Antibody variants against a cyanobacterial protochlorophyllide reductase subunit B-like domain

The target is the light-independent protochlorophyllide reductase subunit B-like C-terminal domain-containing protein of Cyanophyceae.

Target sequence (residues named without a prefix): MPTIENKLWKIRQKIMEWSPEAEAKLKEIPFFVRPAARKKIEKFAIDKQETLITVELYLQAKAKFN

Starting antibody Fv, the first reference (heavy chain H:, light chain L:, each numbered sequentially): VH: QVQLVQSGAEVKKPGSSVKVSCKASGGSSSKLNVHWVRQAPGQGLEWMGEIVTAFGALDYNQRFKGRVTITADESTSTAYMELSSLRSEDTAVYYCARTFKDPEGIDYFIWGQGTLVTVSS VL: DIVMTQTPLSLSVTPGQPASISCRSSQSLVRSYGDNLLHWYLQKPGQSPQLLIYEASNRASGVPDRFSGSGSGTDFTLKISRVEAEDVGVYYCMQAYGYPYTFGQGTKLEIK

Modelled complex:
């Protein structure tokens, strides 16, 4: 019950969390590109109603933009 | 060795537009991660916007109210910044800057030489 | 916009002496994984800016180890352990946490 309510609240507030593994993937690109990449990947996640950026979601987003 | 070469200085009248080019040479990547920063005479640095072709990202500093257009041509490794409706306050040196990683994973942030744009009647 | 405030705006240093420049942001620049999205640049007289420190504490390639960055959240410091003549110029901090990216006002370092 609290988990479902927390997810809905995070979606309404557009709060995105990144797994440590997804953060590590992001560090593979140039450091100054990372804010732009975060913005695009987080929007991709919001459109799929996700609040956690996993490596899988990261790779899905990256593939969409290439 | 990567270098950024910008187009030459320009003198413009108020109300006109300027388009500054920024060509990367010595690199092999087709993807462009380019930022535009300007510096008015005797003043500090002001971020204008960025284009990141790998993620289809294009972001502008809204203080320019849509007067800035940033584009890129990956086939020539060249980015462009166009500033319209020029005012005397737009007199500045315009810099491009590119970020990349080398094959060893080292991060770089390389600046072009700057392009002086003078807006006067 | 995130406001970046540098202090001092100017300093004059005897060669061989240390220097310290402060940068304060109007909001936290740290991401959830701990990265501080704060960078330091030096603009030497008549030159384009060059990167010194990225993400608060990482020296860019080719930057001497007498330069160091520290701090987290809202308060950041650039230190030069022993100033050399080639260090003259204007130092800028920049945040890349939120759009638009913004710079501090700059700190002019001179040799006296």

All structures and binding outcomes here are computed predictions, and none is an experimental measurement.

Variant 1. What happens when H:Thr99 to Ser and H:Phe109 to Tyr are combined in CDR-H3?

Result: The pair is predicted to be tolerated, and the reference stays. H:Ser99 still touches Phe32, and H:Tyr109 keeps Phe31 and Phe32. L:Met94, L:Ala96 and L:Tyr101 lose their contacts with Phe32, at no evident net cost.

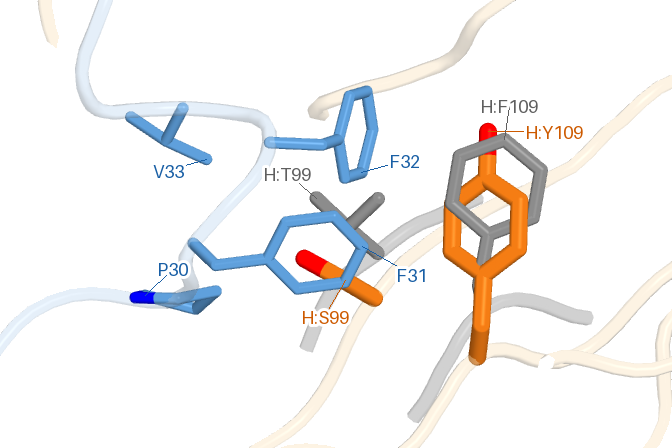
H:Thr99 to Ser and H:Phe109 to Tyr near Phe31 and Phe32, with old side chains gray, new ones orange and target residues blue. These views use one predicted model apiece and draw its polar contacts as dashes; the discussion ignores those that don't recur across predictions.

Variant 2. How do H:Phe100 to Val and H:Asp107 to Tyr, both in CDR-H3, fare together?

Result: Predicted binding is reduced. In the reference, H:Phe100 only grazes Pro30, while H:Asp107 forms a salt bridge with Arg34, lies against Phe31 and hydrogen bonds to its backbone. Tyrosine cannot supply that charge, but the variant has no reliably modelled arrangement, and neither mutation can be blamed alone.

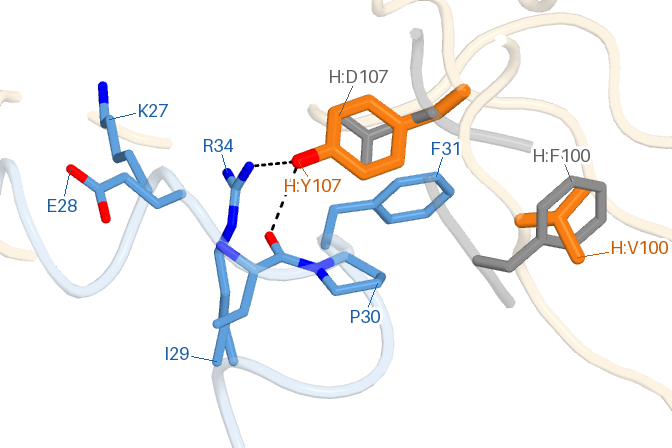
H:Phe100 to Val and H:Asp107 to Tyr, shown with Pro30, Phe31 and Arg34.

Variant 3. What does H:Asp107 to Phe do by itself?

Result: Predicted binding is essentially unchanged, so aspartate stays. The salt bridge and hydrogen bond give way to a ring resting on Ile29, Pro30 and Phe31. Nearby, H:Lys101 gains a hydrogen bond to the Glu28 backbone and no longer sits close to the positive Arg34. These changes may offset the lost polar contacts.

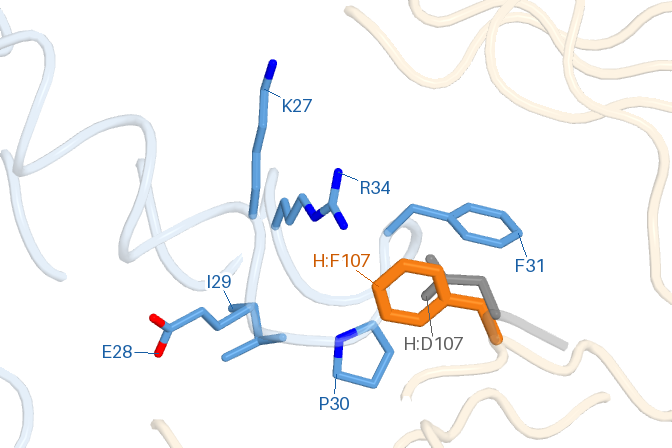
H:Asp107 to Phe beside Ile29, Pro30, Phe31 and Arg34.

Variant 4. What is the effect of H:Tyr108 to Phe in CDR-H3?

Result: The calculation finds little difference, and the reference stands. Tyrosine only brushes Phe31, and phenylalanine makes no consistent target contact, so the hydroxyl probably contributes little.

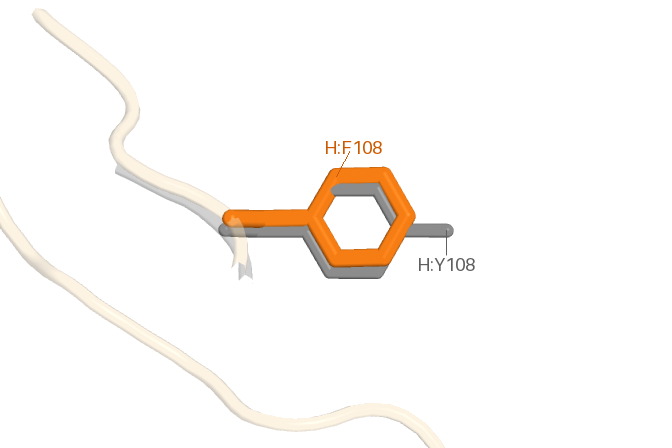
H:Tyr108 to Phe, with no target residue near enough to be drawn.

Variant 5. How does H:Lys101 to Phe in CDR-H3 compare with the reference?

Result: It is predicted to be damaging. Lysine runs along Glu28, Ile29 and Pro30 and hydrogen bonds to the Lys27 backbone, whereas phenylalanine reaches only Pro30. Some packing on Phe31 and Phe32 is lost elsewhere too. The site seems to suit a long, flexible hydrogen bond donor, even with the like charge of Arg34 nearby.

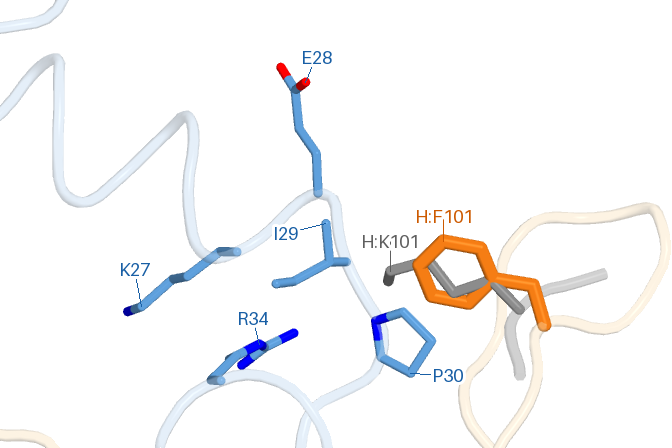
H:Lys101 to Phe alongside Lys27, Glu28, Ile29 and Pro30.

Variant 6. What follows from pairing H:Asp107 to Ser with L:Asp35 to Asn in CDR-L1?

Result: The pair is disfavored by the calculation. In the reference, H:Asp107 forms a salt bridge with Arg34 and L:Asp35 with Lys27. Neutralizing both may cost too much attraction, but the modelled complex is too uncertain to confirm this or to separate their effects.

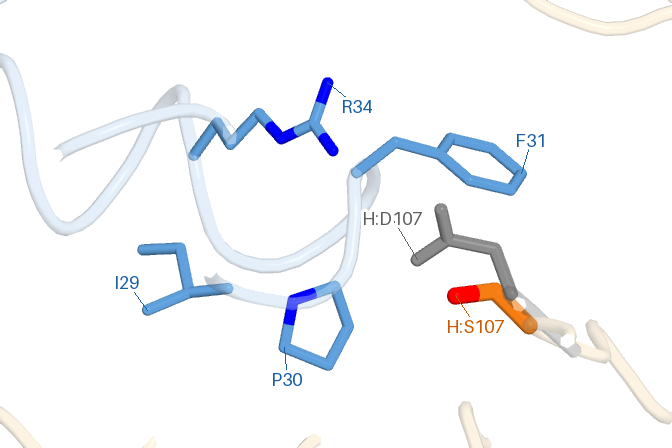
H:Asp107 to Ser near Pro30, Phe31 and Arg34.

Variant 7. What happens with L:Tyr99 to Val in CDR-L3?

Result: The predicted effect is neutral, and tyrosine is retained. Its ring leans on Lys39, while the shorter valine has no lasting target contact. That packing therefore appears dispensable.

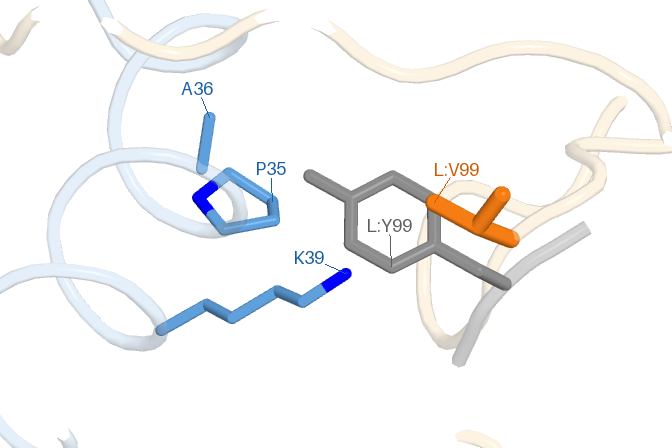
L:Tyr99 to Val with Pro35, Ala36 and Lys39.

Variant 8. How does L:Tyr33 to His in CDR-L1 fare?

Result: It is predicted to be tolerated, without replacing the reference. Tyrosine touches Pro20 and Glu23. Histidine keeps Glu23 but exchanges Pro20 for packing and a hydrogen bond with Arg38, apparently an even trade.

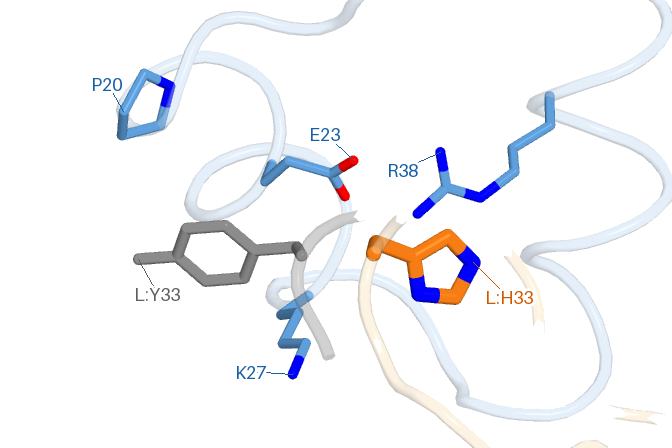
L:Tyr33 to His among Pro20, Glu23 and Arg38.

Variant 9. What does H:Phe109 to Glu in CDR-H3 do?

Result: Predicted binding is improved, and this becomes the reference. Glutamate keeps the contact with Phe31 but loses Phe32, as do L:His39 and L:Ala96. Meanwhile H:Thr99 gains Pro30 and Phe31, H:Phe55 gains Lys40, and L:Asp35 is no longer close to the like-charged Glu23. The glutamate forms no salt bridge with the target, so the benefit may come from neighbors settling differently once the bulky ring is gone.

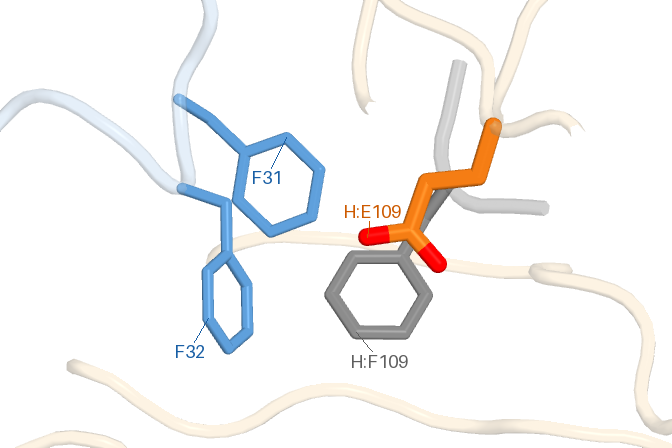
H:Phe109 to Glu beside Phe31 and Phe32.

Variant 10. With H:Glu109 in place, what is the effect of H:His35 to Val in CDR-H1?

Result: The predicted effect is negative. Both side chains touch Phe32, so the contacts do not explain the loss. Histidine's flat, polar ring may fit this position in a way that branched valine cannot.

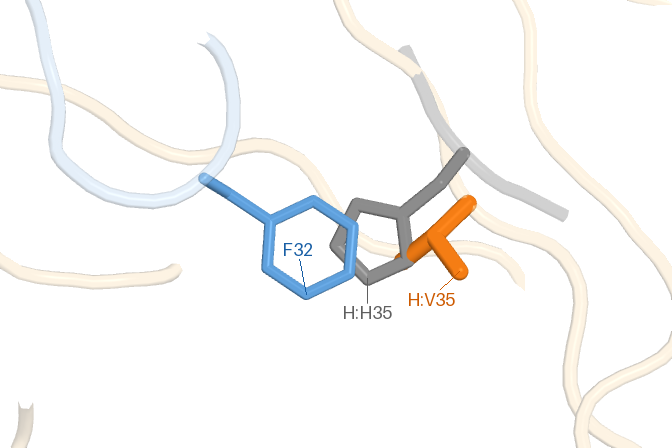
H:His35 to Val next to Phe32.

Variant 11. How does H:Ala54 to Thr in CDR-H2 compare?

Result: Predicted binding is about the same, so alanine remains. Either residue just skims Phe65 and Asn66 at the end of the target chain, which probably leaves the added hydroxyl little to do. Neighboring H:Phe55 loses Ile29 without apparent penalty.

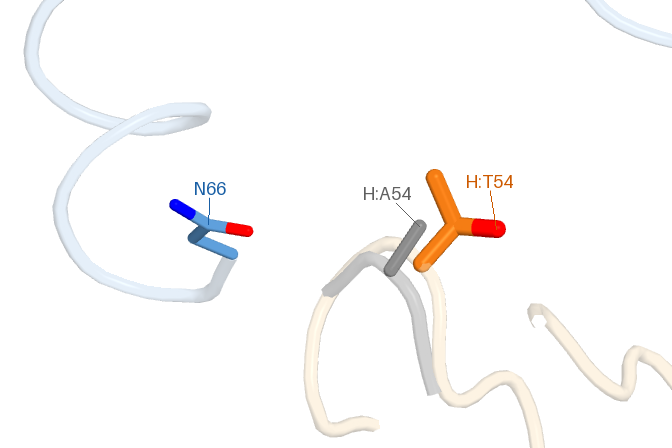
H:Ala54 to Thr near Asn66.

Variant 12. Back in CDR-L1, what happens with L:Tyr33 to Asn?

Result: The mutation is predicted to be advantageous and joins the reference. Tyrosine, which by this stage rests on Arg38, gives way to an amide that touches Glu23 and hydrogen bonds to it. L:Arg31 now lies against Arg38 despite their like charges. The bond to Glu23 may explain the gain, since histidine bonds to Arg38 instead and is neutral, though in an earlier background.

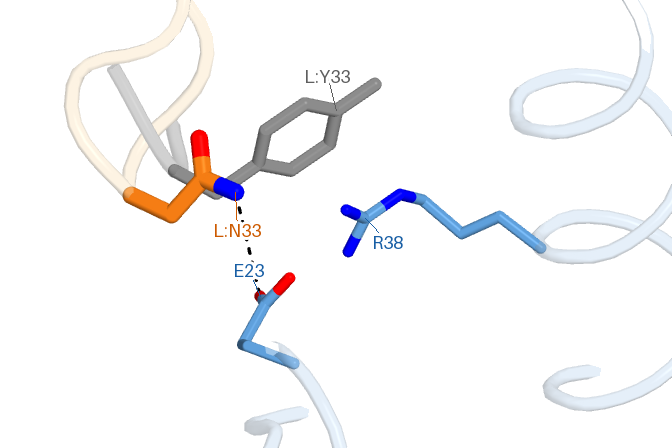
L:Tyr33 to Asn with Glu23 and Arg38.

Variant 13. How do H:Gly56 to Arg in CDR-H2 and L:Ala96 to Thr in CDR-L3 fare together?

Result: The pair is favored by the calculation, and both are carried forward. H:Arg56 preserves glycine's backbone hydrogen bond to Lys40, and also reaches Phe65, packing against it and hydrogen bonding to its backbone. L:Thr96 meets Phe32, where alanine only grazes Pro35. Both larger side chains plausibly fill unused space, but neither is tested alone, so the credit cannot be divided.

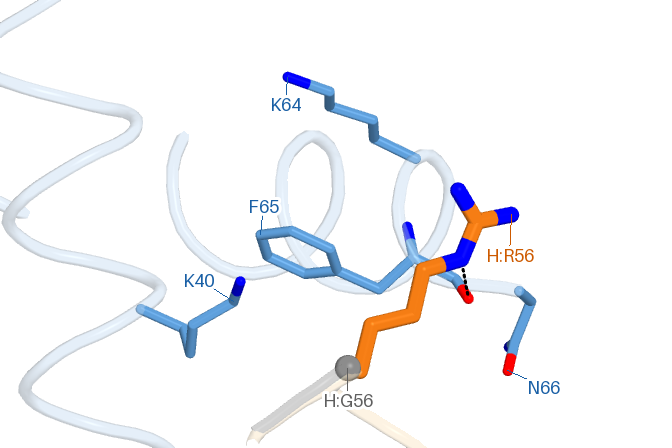
H:Gly56 to Arg near Lys40, Lys64, Phe65 and Asn66.

Variant 14. What does H:Lys101 to Arg in CDR-H3 do?

Result: Predicted binding is effectively unchanged, and lysine stays. Arginine loses the packing along Glu28 to Pro30 but keeps the hydrogen bond to the Lys27 backbone and remains near Arg34. Set beside the phenylalanine variant, this suggests that the hydrogen bond matters more than the packing.

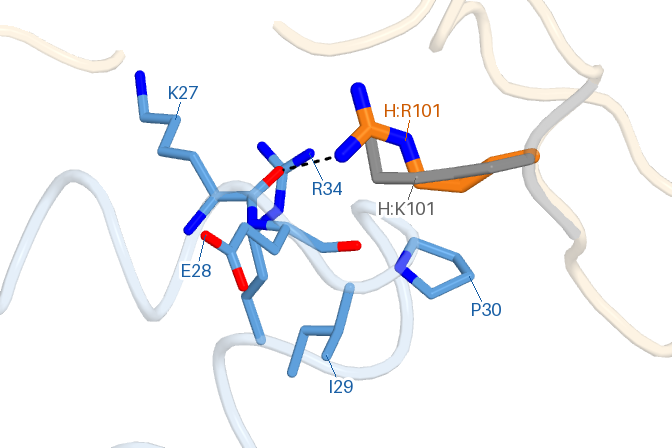
H:Lys101 to Arg alongside Lys27, Pro30 and Arg34.

Variant 15. What is the effect of L:Thr96 to Asn in CDR-L3?

Result: It is predicted to be tolerated, and the reference keeps threonine. Packing against Phe32 is replaced by a hydrogen bond to its backbone, while H:Val52 gains contact with Val33. Either way of engaging Phe32 seems to serve.

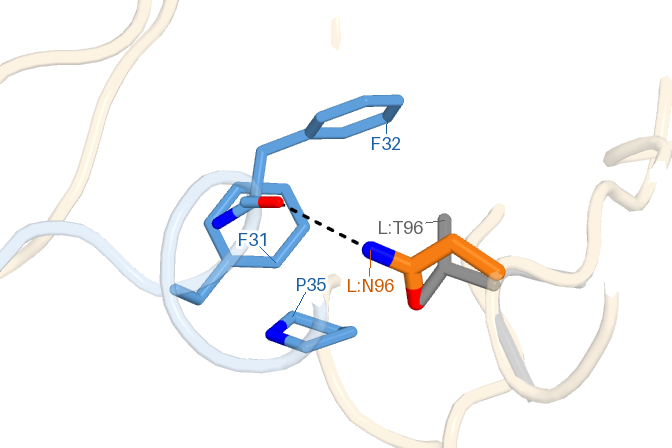
L:Thr96 to Asn beside Phe31, Phe32 and Pro35.

The best design overall is variant 13, which carries H:Gly56 to Arg, H:Phe109 to Glu, L:Tyr33 to Asn and L:Ala96 to Thr. Its predicted binding is far better than that of the starting antibody, and its interface is modelled with confidence.

Final sequence: VH: QVQLVQSGAEVKKPGSSVKVSCKASGGSSSKLNVHWVRQAPGQGLEWMGEIVTAFRALDYNQRFKGRVTITADESTSTAYMELSSLRSEDTAVYYCARTFKDPEGIDYEIWGQGTLVTVSS VL: DIVMTQTPLSLSVTPGQPASISCRSSQSLVRSNGDNLLHWYLQKPGQSPQLLIYEASNRASGVPDRFSGSGSGTDFTLKISRVEAEDVGVYYCMQTYGYPYTFGQGTKLEIK

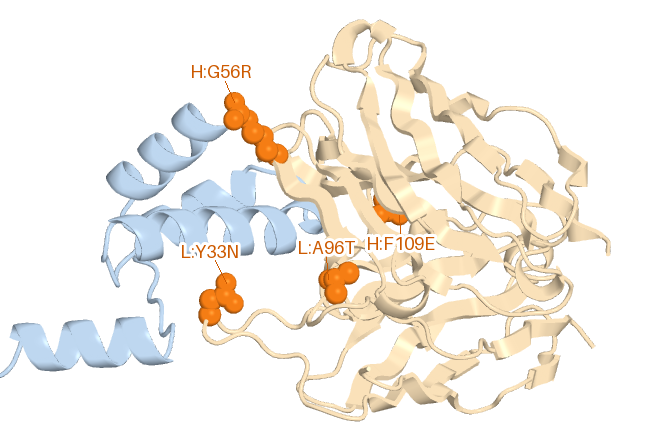
The whole final complex, with the target pale blue, the binder pale orange and side chains that differ from the start as orange spheres.

The predictions favor a binder that surrounds the target's Phe31 and Phe32 with both chains. H:Thr99 touches both rings. H:Asp107, H:Glu109, L:His39, L:Leu51 and L:Tyr54 meet Phe31, while H:His35, L:Met94, L:Thr96 and L:Tyr101 meet Phe32. This aromatic patch does not call for aromatic partners everywhere: glutamate is preferred to phenylalanine at H:109, and threonine or asparagine suits L:96. Beside it, the ring of H:Phe55 covers a largely hydrophobic surface including Ile29, Val33, Ala37 and Ile41.

Around that core, the favored design sets acidic residues against the target's positive charges, with H:Asp107 and L:Glu55 at Arg34, L:Asp35 at Lys27 and H:Asp59 at Lys39. The predictions also favor well-placed hydrogen bond donors: lysine or arginine at H:101 for the Lys27 backbone, asparagine at L:33 for Glu23 and, in company with L:Thr96, arginine at H:56 for the Phe65 backbone. H:54, H:108 and L:99 are indifferent to the mutations tried. The calculation argues against phenylalanine at H:101, valine at H:35, H:Val100 together with H:Tyr107, and H:Ser107 together with L:Asn35, although phenylalanine alone at H:107 is tolerated.